# What a TetR-Type Domain Asks of a Nanobody

The target is an HTH tetR-type domain-containing protein from Actinomycetes; proteins of this family are typically DNA-binding regulators of transcription. The binder is a nanobody of 117 residues. Residues are numbered sequentially along each chain. Structures and outcomes here are all computed predictions, and nothing has been measured.

Target sequence: MEARTESVRRPGRPGAGTPAVPGEESILQRGLEAFAELGYDRASARELARRLGVSHNFINDRYGSKAAFWRAVMDHALGPRPEDLPERDPAVDDADLLRQTIAGFYRAAADTPLIGRILVDESSRDTERLDYLYERHIVPTLQLMAPSIERLIACGRMAPVPMDVLFFAVVPPVAGMIDGPLARRLGRPEPASPRQLADTAEALATLVVNGLLATGGQKGR

Starting nanobody: QVQLAESGGGLVQPGGSLRLSCSASGGFFRFLLMGWYRQAPGKQRELVASIGNFLSPDTNYADSVKGRFTISRDNVEKRVYLEMNNLKPEDTAVYYCNADSVRKDYWGQGTQVTVSS

Co-folded model of the target and the binder:
Amino acid sequence: MEARTESVRRPGRPGAGTPAVPGEESILQRGLEAFAELGYDRASARELARRLGVSHNFINDRYGSKAAFWRAVMDHALGPRPEDLPERDPAVDDADLLRQTIAGFYRAAADTPLIGRILVDESSRDTERLDYLYERHIVPTLQLMAPSIERLIACGRMAPVPMDVLFFAVVPPVAGMIDGPLARRLGRPEPASPRQLADTAEALATLVVNGLLATGGQKGR
Amino acid sequence: QVQLAESGGGLVQPGGSLRLSCSASGGFFRFLLMGWYRQAPGKQRELVASIGNFLSPDTNYADSVKGRFTISRDNVEKRVYLEMNNLKPEDTAVYYCNADSVRKDYWGQGTQVTVSS
């Protein structure tokens, strides 16, 4: 399936007797696994080459640097960013829309837990990598919620809130979708079915939205 | 990157009104703190009015313009406005749109407002 990621990217490579290079999606996935396990600093060029099944020079030759490879890995893991928000259905309450959006974010995180683990690790480090994740992932995630939150604040159902408080209320509960070993010790069944994870996402989102709405005044109830 | 473009400046008589508009492109507009600054010849650039992001949309005004100027924003159309009423000769300046993303300030090229009889 990936074997045809295109000699377009590598025209003129000798083919006779040369082992096939793994497809780019496989390489990016193995990179994701390495960065999630080791962290950026411990994922040396030698260790990455070993885990990718490639020569020591591969990352520099294909991507230019470890930093560029890391960004390519994050782009692969995050996928295309949603560019358009769905039109608001006026029959859907804004608090319900917000809850649905947050629950959707939590469910998506369960499908890509390694990116969440990397975000948690990088959030305590003042690096260009955190800048990249902030611009590429954190702000776009909050943007999905922004129209509903704006309307809830405008009508008084939610109080104005600092950006950092909003982020740390809404996003860190995603750990409940990705931290399997801790979740098991807290009583989650293993393996957790897709239905059980969806129920968890809904429960977390409901708690978060109820907390946000508790900041609103009596007039906006 | 955020790009800003002002419009709506011009020549007006004292007591008149103008409405400045700033269009924004790039970035995530709702997250930006938006403002209008002005600079008269030989003077420092000064804040005229600001409006907070979607989470804290408070407005703030320089004392010299309170009650006469109103800042507003349209997050759907990605525009910020300055409604200027009861204009005085001392309001004559180049007016600049500003966007603050916490990490970087962005500026427009400016639009001239001239108040003279």
């Amino acid at each position: 399936m990936e074997a045809r990621t295109e000699s377009v990217r590598r025209p003129g490579r000798p083919g006779a007797g040369t082992p096939a290079v793994p497809g780019e999606e496989s390489i990016l996935q193995r990179g994701l696994e390495a960065f999630a396990e080791l962290g950026y600093d411990r994922a040396s060029a030698r260790e990455l080459a070993r885990r990718l099944g490639v020569s020591h020079n591969f990352i520099n030759d294909r991507y230019g640097s470890k930093a560029a490879f890391w960004r390519a890995v994050m782009d692969h893991a995050l996928g295309p960013r949603p560019e358009d928000l769905p039109e608001r259905d006026p029959a859907v309450d804004d608090a319900d829309l917000l809850r649905q959006t947050i629950a959707g974010f939590y469910r998506a995180a369960a499908d890509t837990p390694l990116i969440g683990r990397i975000l948690v690790d990088e959030s305590s480090r003042d690096t260009e990598r955190l800048d990249y994740l902030y611009e590429r992932h954190i702000v776009p995630t909050l943007q999905l919620m922004a129209p509903s939150i704006e309307r809830l604040i405008a009508c008084g159902r939610m109080a104005p809130v600092p950006m950092d408080v909003l982020f740390f209320a809404v996003v860190p509960p995603v750990a409940g979708m990705i931290d399997g070993p801790l979740a098991r010790r807290l009583g989650r069944p293993e393996p957790a079915s897709p239905r059980q994870l969806a129920d968890t996402a809904e429960a977390l989102a409901t708690l978060v939205v109820n907390g946000l709405l508790a900041t609103g005044g009596q007039k906006g109830r | 990157q955020v790009q800003l473009a002002e419009s709506g400046g011009g020549l007006v008589q004292p007591g008149g009104s103008l409405r400045l508009s700033c269009s924004a492109s790039g970035g995530f507009f709702r997250f930006l703190l938006m403002g209008w600054y002005r600079q008269a010849p030989g003077k420092q650039r000064e804040l005229v009015a600001s409006i907070g992001n979607f989470l804290s949309p408070d407005t703030n005004y320089a004392d010299s313009v309170k009650g006469r100027f109103t800042i507003s924003r349209d997050n759907v159309e990605k525009r910020v406005y300055l409604e200027m009423n009861n204009l005085k000769p001392e309001d004559t300046a180049v007016y600049y749109c500003n966007a603050d993303s916490v990490r970087k300030d962005y500026w427009g090229q400016g639009t001239q407002v001239t108040v003279s009889s």

How does the starting design sit? Its first loop (CDR1) lies along target helices: F28 rests on the target's V139, P140 and Q143, and F31 on V139, L142, Q143 and M163. Between the helices' oily side chains sits an acid, E150, which the binder's R30 meets with a salt bridge while covering A146 and P147. From the second loop (CDR2), F54 covers A146, I149 and E150, and L55 packs against V161, M163 and L166, with a backbone-to-backbone hydrogen bond to V161. N75, in the framework, hydrogen-bonds to E150. In the third loop (CDR3), R103 pairs with the acid D131. The patch is therefore mostly greasy, with acids at a few points. Each mutant below is compared with the best design so far.

## F28→Y, R30→Y and V102→L

Problem: Do F28→Y and R30→Y in CDR1, with V102→L in CDR3, impair predicted binding to the target?

Solution: No; binding is predicted to stay about the same, and the starting design is kept. Y28 rests on the same V139, P140 and Q143 as F28. Y30 gives up the salt bridge to E150 but packs on L85, A146, P147 and E150. L102 only grazes M163. Perhaps the new aromatic packing offsets the lost charge pairing.

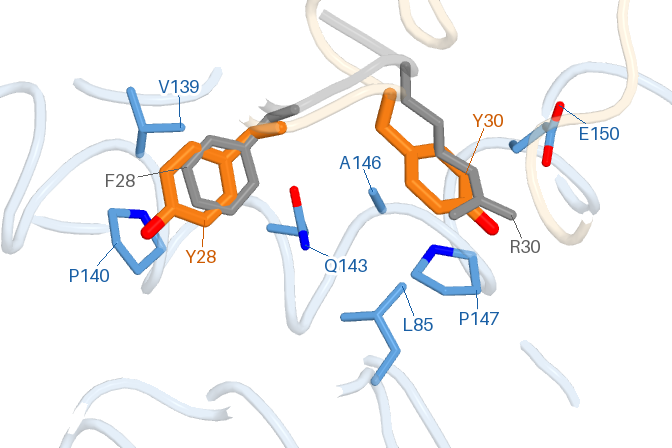
Close-up of F28→Y and R30→Y near target residues V139, Q143, P147 and E150, with the old side chains gray, the new ones orange and the target blue. Dashes in these pictures mark polar contacts in a single prediction; a bond that most other predictions lack is treated as absent in the text.

## R30→Y, S56→N and V102→L

Problem: Estimate whether R30→Y, S56→N in CDR2 and V102→L improve, impair or maintain predicted binding.

Solution: They likely impair it, and by a large margin, so the starting design stays. R30 had its salt bridge to E150, S56 only brushed P160, and V102 had no steady contact. The mutant has no reliable predicted placement, so its new contacts cannot be read. Losing the positive charge opposite E150 may contribute, though the previous mutant tolerates the same loss beside Y28.

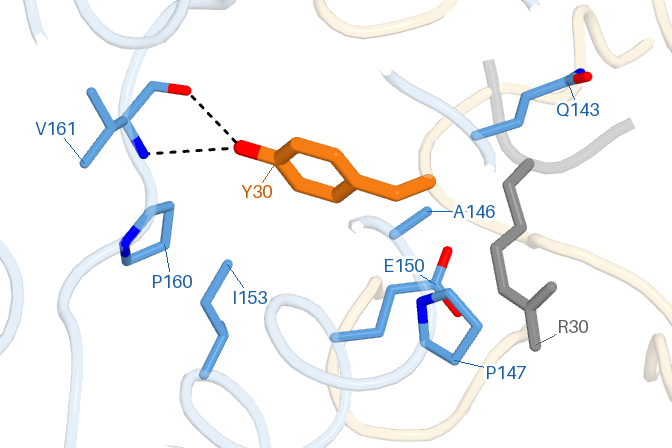
Close-up of R30→Y near target residues A146, P147, E150 and V161.

## F28→G, L55→I and S56→N

Problem: How would F28→G, L55→I and S56→N change the binder's predicted engagement with the target?

Solution: They are predicted to weaken it greatly, and the mutant is set aside. F28 covered V139, P140 and Q143; L55 packed on V161, M163 and L166. With no trustworthy pose, the contacts that replace these are unknown. Glycine has no side chain with which to cover the greasy helix, a plausible part of the loss, but the three replacements are not separated.

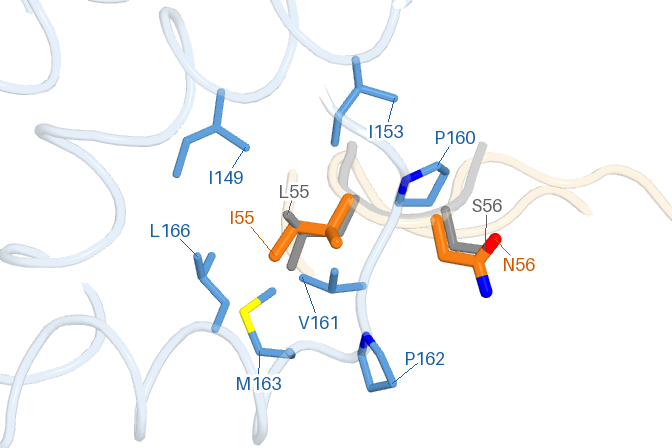
Close-up of L55→I and S56→N near target residues V161, P162, M163 and L166.

## F28→D, L33→N and S56→N

Problem: Do F28→D and L33→N in CDR1, together with S56→N, impair predicted binding?

Solution: Yes, binding is predicted to be badly impaired, and the starting design remains the reference. F28 lay on V139, P140 and Q143, whereas L33 had no steady target contact. The model finds no dependable arrangement for the mutant. A charged aspartate is probably a poor substitute for an aromatic ring beside valine and proline.

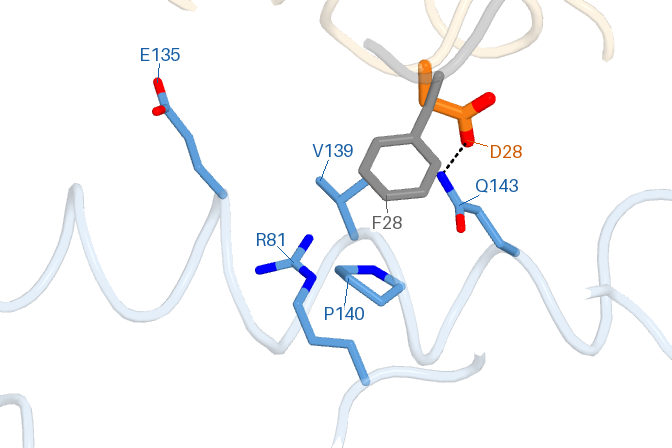
Close-up of F28→D near target residues E135, V139, P140 and Q143.

## F28→Y, S56→N and V102→L

Problem: Estimate whether F28→Y, S56→N and V102→L improve, impair or maintain predicted binding.

Solution: They likely improve it, and this mutant becomes the best design so far. Y28 keeps all of F28's packing on V139, P140 and Q143. N56, where serine only brushed P160, now hydrogen-bonds through its side chain to the backbone of V161. L102 still lacks a steady contact. The added hydrogen bond is a likely contributor, but the gain belongs to the set.

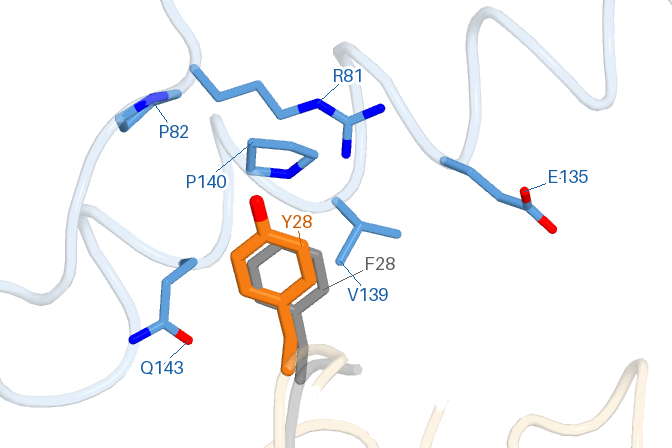
Close-up of F28→Y near target residues P82, V139, P140 and Q143.

## Y28→K, R30→V and F54→M

Problem: How would Y28→K, R30→V and F54→M change predicted engagement with the target?

Solution: They are predicted to weaken it severely, so the best design so far is unchanged. Y28 covered V139, P140 and Q143, R30 paired with E150, and F54 packed on A146, I149 and E150. No confident replacement contacts emerge. Valine cannot pair with an acid, so E150 probably loses its partner; the other two replacements may matter equally.

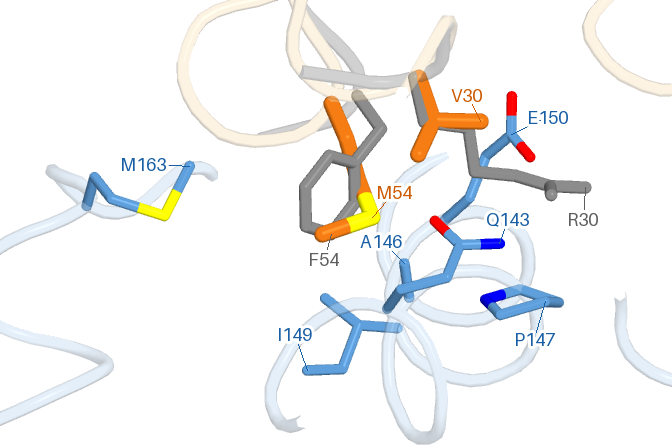
Close-up of R30→V and F54→M near target residues A146, P147, I149 and E150, with the mutant laid onto the earlier design's pose.

## R30→G, F31→L and F54→M

Problem: Do R30→G, F31→L and F54→M impair predicted binding?

Solution: Yes, a large loss is predicted, and the mutant is not carried forward. R30 held E150, F31 packed on V139, L142, Q143, A146 and M163, and F54 covered A146, I149 and E150. The mutant's own pose is too uncertain to interpret. Two aromatic rings and a charge disappear together, which plausibly strips the patch of much of its cover.

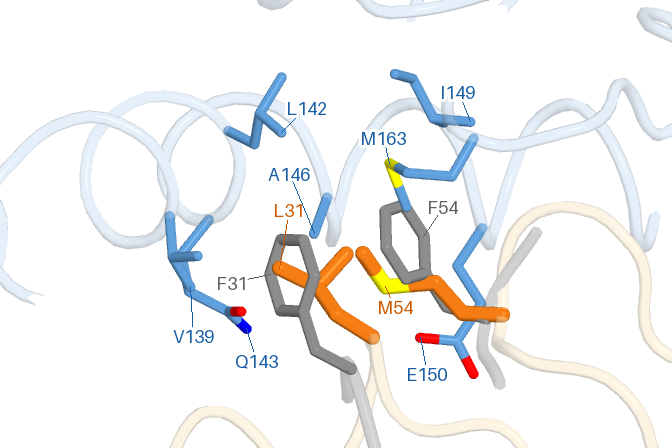
Close-up of F31→L and F54→M near target residues V139, L142, A146, I149 and M163.

## N53→F, L55→I and R103→D

Problem: Estimate whether N53→F and L55→I in CDR2, with R103→D in CDR3, improve, impair or maintain predicted binding.

Solution: They likely impair it, again heavily, and the best design so far stands. N53 only skimmed M163, L55 packed on M163 and L166, and R103 formed salt bridges with both D131 and E135. The mutant's pose is unresolved. Aspartate puts a negative charge where the target already has two, so repulsion is a reasonable suspect.

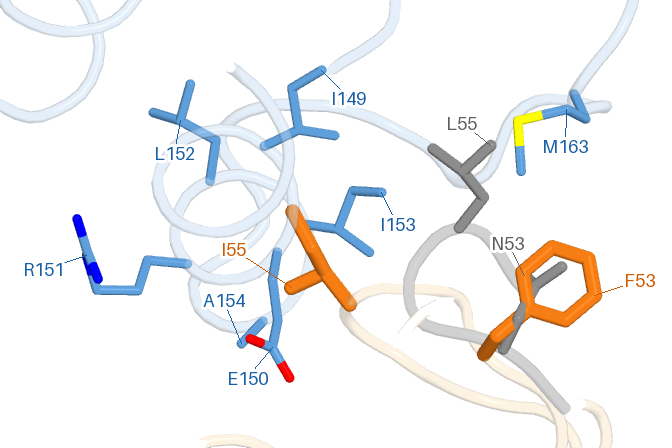
Close-up of N53→F and L55→I near target residues I149, I153 and M163, with the mutant laid onto the earlier design's pose.

## F31→L, N53→D and F54→Y

Problem: How would F31→L, N53→D and F54→Y change predicted engagement with the target?

Solution: They are predicted to weaken it strongly, and nothing is carried forward. F31 and F54 both packed on A146, with F31 also reaching V139, L142, Q143 and M163, and F54 reaching I149 and E150. N53 made only slight contact with M163. No steady pose shows what follows. Tyrosine's extra hydroxyl may sit badly among greasy side chains, but this mutant does not isolate it.

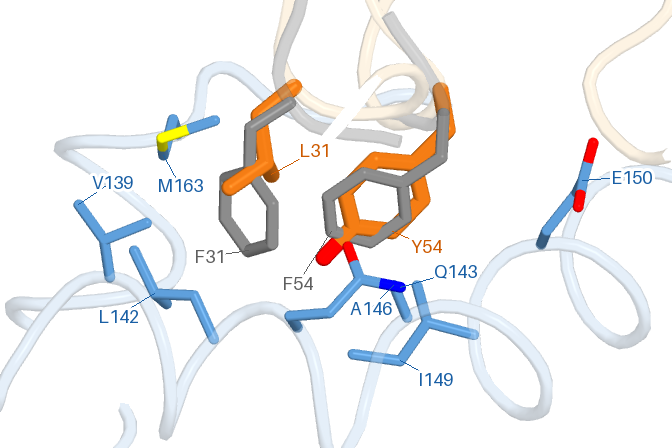
Close-up of F31→L and F54→Y near target residues V139, L142, A146, I149 and M163.

## N53→Y, N56→W and R103→K

Problem: Do N53→Y, N56→W and R103→K impair predicted binding?

Solution: No, predicted binding improves, and this mutant becomes the best design so far. Y53 now packs on M163, and W56 trades the hydrogen bond to V161's backbone for packing on P162. F54 gains M163 and L166. Against that, K103 loses R103's steady contacts with D131, Y134 and E135. Wider aromatic cover in CDR2 may outweigh that loss.

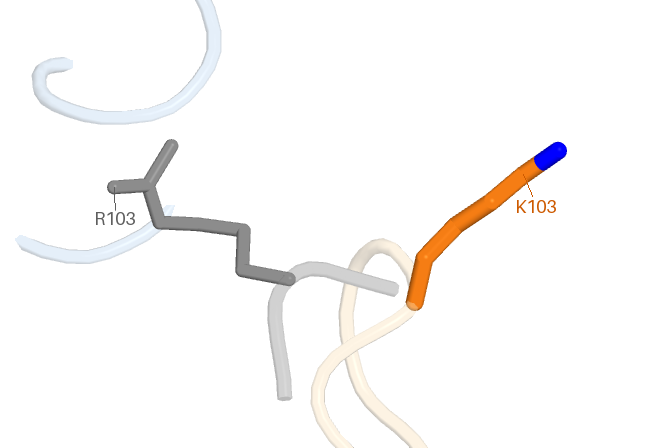
Close-up of R103→K, with the old binder laid onto the new pose and no target residue close enough to be drawn.

## R30→Y, Y53→E and F54→Y

Problem: Estimate whether R30→Y, Y53→E and F54→Y improve, impair or maintain predicted binding.

Solution: They likely impair it, by a wide margin, and the mutant is dropped. R30 paired with E150, Y53 packed on M163, and F54 covered A146, I149, E150, M163 and L166. No believable new contacts can be listed. Swapping a positive charge for a neutral ring near E150, while adding a negative one at position 53, plausibly works against this acidic spot.

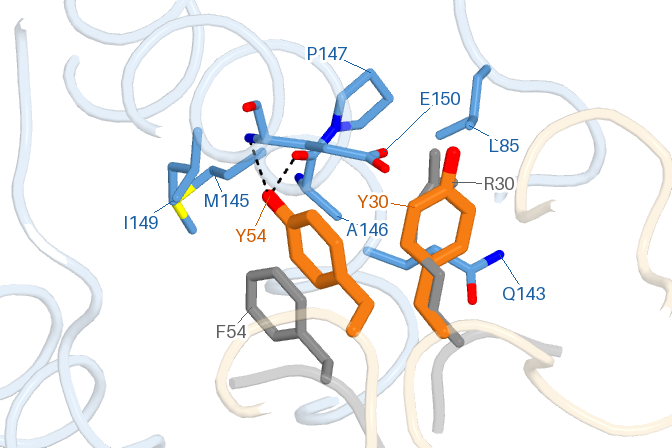
Close-up of R30→Y and F54→Y near target residues A146, P147, I149 and E150.

## Y53→P, W56→N and K103→R

Problem: How would Y53→P, W56→N and K103→R change predicted engagement with the target?

Solution: They are predicted to strengthen it, and the mutant becomes the best design so far. P53 and N56 give up the packing on M163 and P162, but N56's side chain hydrogen-bonds to M163's backbone. R103 packs on D131 and E135 and forms a salt bridge with E135, where K103 had no steady contact. The regained charge pairing probably helps. Positions 56 and 103 are now back to N and R, so P53 is the only lasting change from the last two advances.

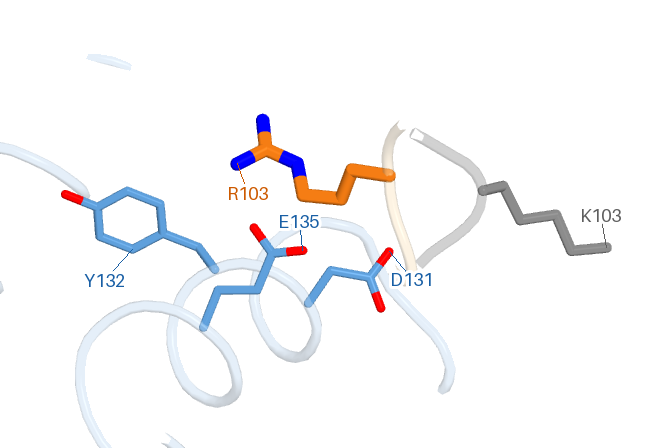
Close-up of K103→R near target residues D131, Y132 and E135.

## Y28→N, N56→S and L102→V

Problem: Do Y28→N, N56→S and L102→V impair predicted binding?

Solution: Yes, binding is predicted to be much impaired, and the best design so far holds. N28 keeps V139 but loses P140 and Q143. S56 barely meets M163, without N56's hydrogen bond. V102 keeps D131 and Y134, and adds E135 through packing and a hydrogen bond from its own backbone. Asparagine is smaller than tyrosine and not aromatic, so thinner cover at position 28 is a likely factor.

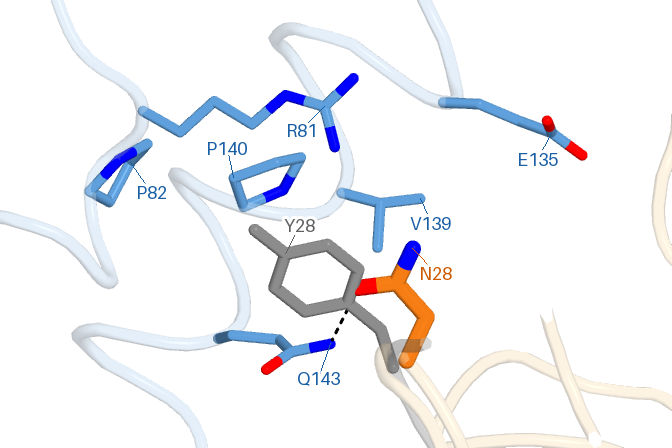
Close-up of Y28→N near target residues P82, V139, P140 and Q143.

## F54→Y, N56→Y and R103→Y

Problem: Estimate whether F54→Y, N56→Y and R103→Y improve, impair or maintain predicted binding.

Solution: They likely impair it, and the drop is large; the mutant goes no further. F54 covered five target residues from A146 to L166, N56 hydrogen-bonded to M163's backbone, and R103 paired with E135. The model commits to no pose here. Tyrosine at position 103 carries no positive charge to answer D131 and E135, which may explain part of the result.

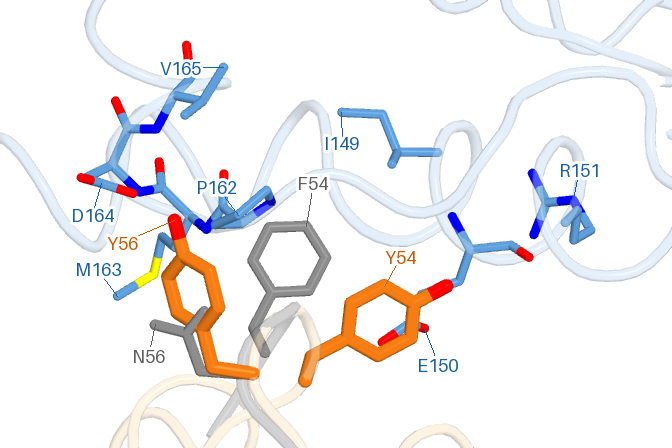
Close-up of F54→Y and N56→Y near target residues I149, E150, P162 and M163, with the mutant laid onto the earlier design's pose.

## Y28→N, L33→N and L102→V

Problem: How would Y28→N, L33→N and L102→V change predicted engagement with the target?

Solution: They are predicted to weaken it greatly, leaving the best design so far in place. N28 again keeps only V139. Position 33 has no steady contact before or after, and V102 retains D131 and Y134. Elsewhere, F54 loses M163 and L166, and R103 no longer packs on E135, though N56 gains P162. The smaller, polar N28 is again a suspect, not a proven cause.

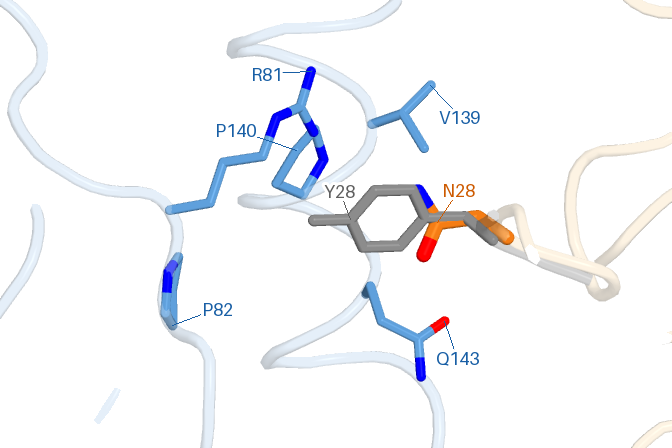
Close-up of Y28→N near target residues P82, V139, P140 and Q143.

## Y28→D, F31→L and G52→S

Problem: Do Y28→D, F31→L and G52→S in CDR2 impair predicted binding?

Solution: Yes, a large impairment is predicted, and the mutant is rejected. Y28 covered V139, P140 and Q143, and F31 packed on V139, L142, Q143 and M163; G52 had no steady contact. No firm pose reveals the replacements' contacts. Removing both aromatic rings from neighboring parts of the same greasy surface is a plausible reason.

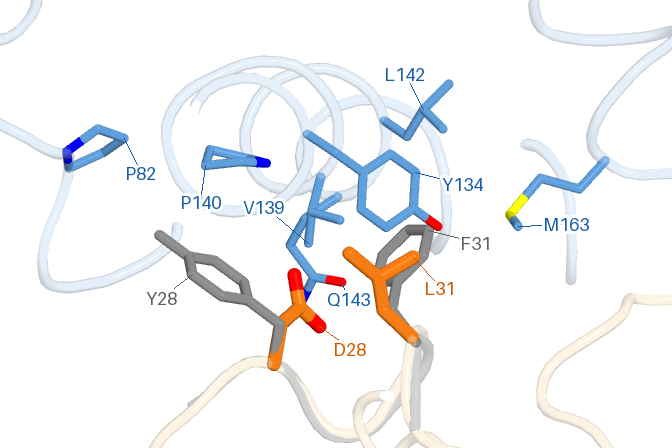
Close-up of Y28→D and F31→L near target residues V139, P140, L142 and M163, with the mutant laid onto the earlier design's pose.

## Y28→I, R30→H and L55→F

Problem: Estimate whether Y28→I, R30→H and L55→F improve, impair or maintain predicted binding.

Solution: They likely impair it, once more by a large margin, so the best design so far survives. Y28 packed on V139, P140 and Q143; R30 joined a salt bridge with E150 to a hydrogen bond with Q143; L55 covered V161, P162, M163 and L166. The mutant's contacts remain unclear. Histidine is less reliably charged than arginine, which may weaken the hold on E150.

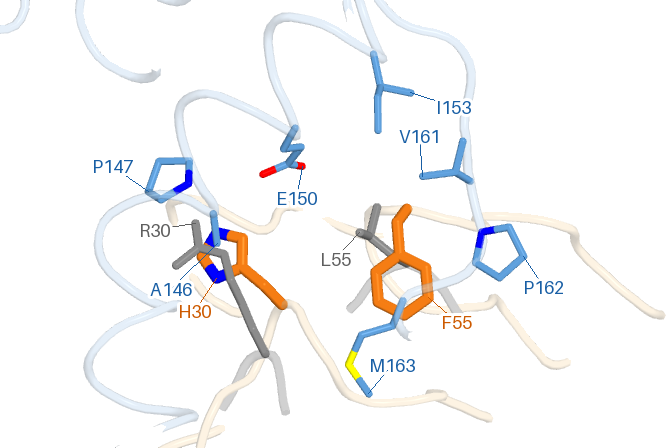
Close-up of R30→H and L55→F near target residues P147, E150, V161 and M163.

## The design that emerges

The overall best is the mutant that brought in P53, N56 and R103. It differs from the start by F28→Y, N53→P, S56→N and V102→L, and is predicted to bind far better, with moderate confidence in its interface.

Final nanobody: QVQLAESGGGLVQPGGSLRLSCSASGGYFRFLLMGWYRQAPGKQRELVASIGPFLNPDTNYADSVKGRFTISRDNVEKRVYLEMNNLKPEDTAVYYCNADSLRKDYWGQGTQVTVSS

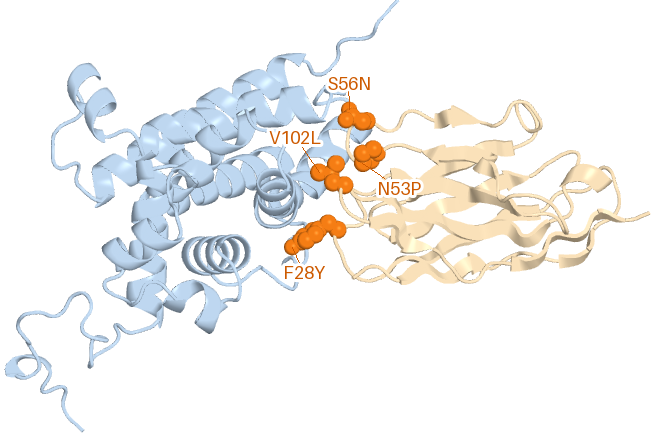
The whole final complex, with the target pale blue, the binder pale orange and the side chains that differ from the start shown as orange spheres.

## What this target wants from a binder

The predictions favor an aromatic residue at position 28, lying on the target's V139, P140 and Q143. Phenylalanine and tyrosine both serve; glycine, aspartate, lysine, asparagine and isoleucine appear only in mutants that fare far worse. Phenylalanine at 31 and 54 covers the greasy helices and M163, and every mutant that replaces either one loses heavily. Leucine at 55 follows the same pattern. None of these replacements is tested alone, so the doubt remains.

Arginine at 30 suits E150, though tyrosine there holds level once, beside Y28. At 103, arginine can pair with D131 or E135; lysine appears in one improved mutant without touching either, while aspartate and tyrosine appear only in large losses. Asparagine at 56 offers a hydrogen bond to the target's backbone, but it cannot rescue a weak set, and tryptophan also features in an advance. Position 53 is more permissive: asparagine, tyrosine and proline all occur in successful designs, and proline's benefit is not explained by its contacts. Leucine at 102 packs on D131 and Y134 in the final design, but its own effect is never isolated.

The advice the predictions support is to keep the aromatic and leucine cover over the oily patch, keep positive charge facing the acids, and avoid small, polar or charged side chains at position 28 and negative charge near D131, E135 and E150.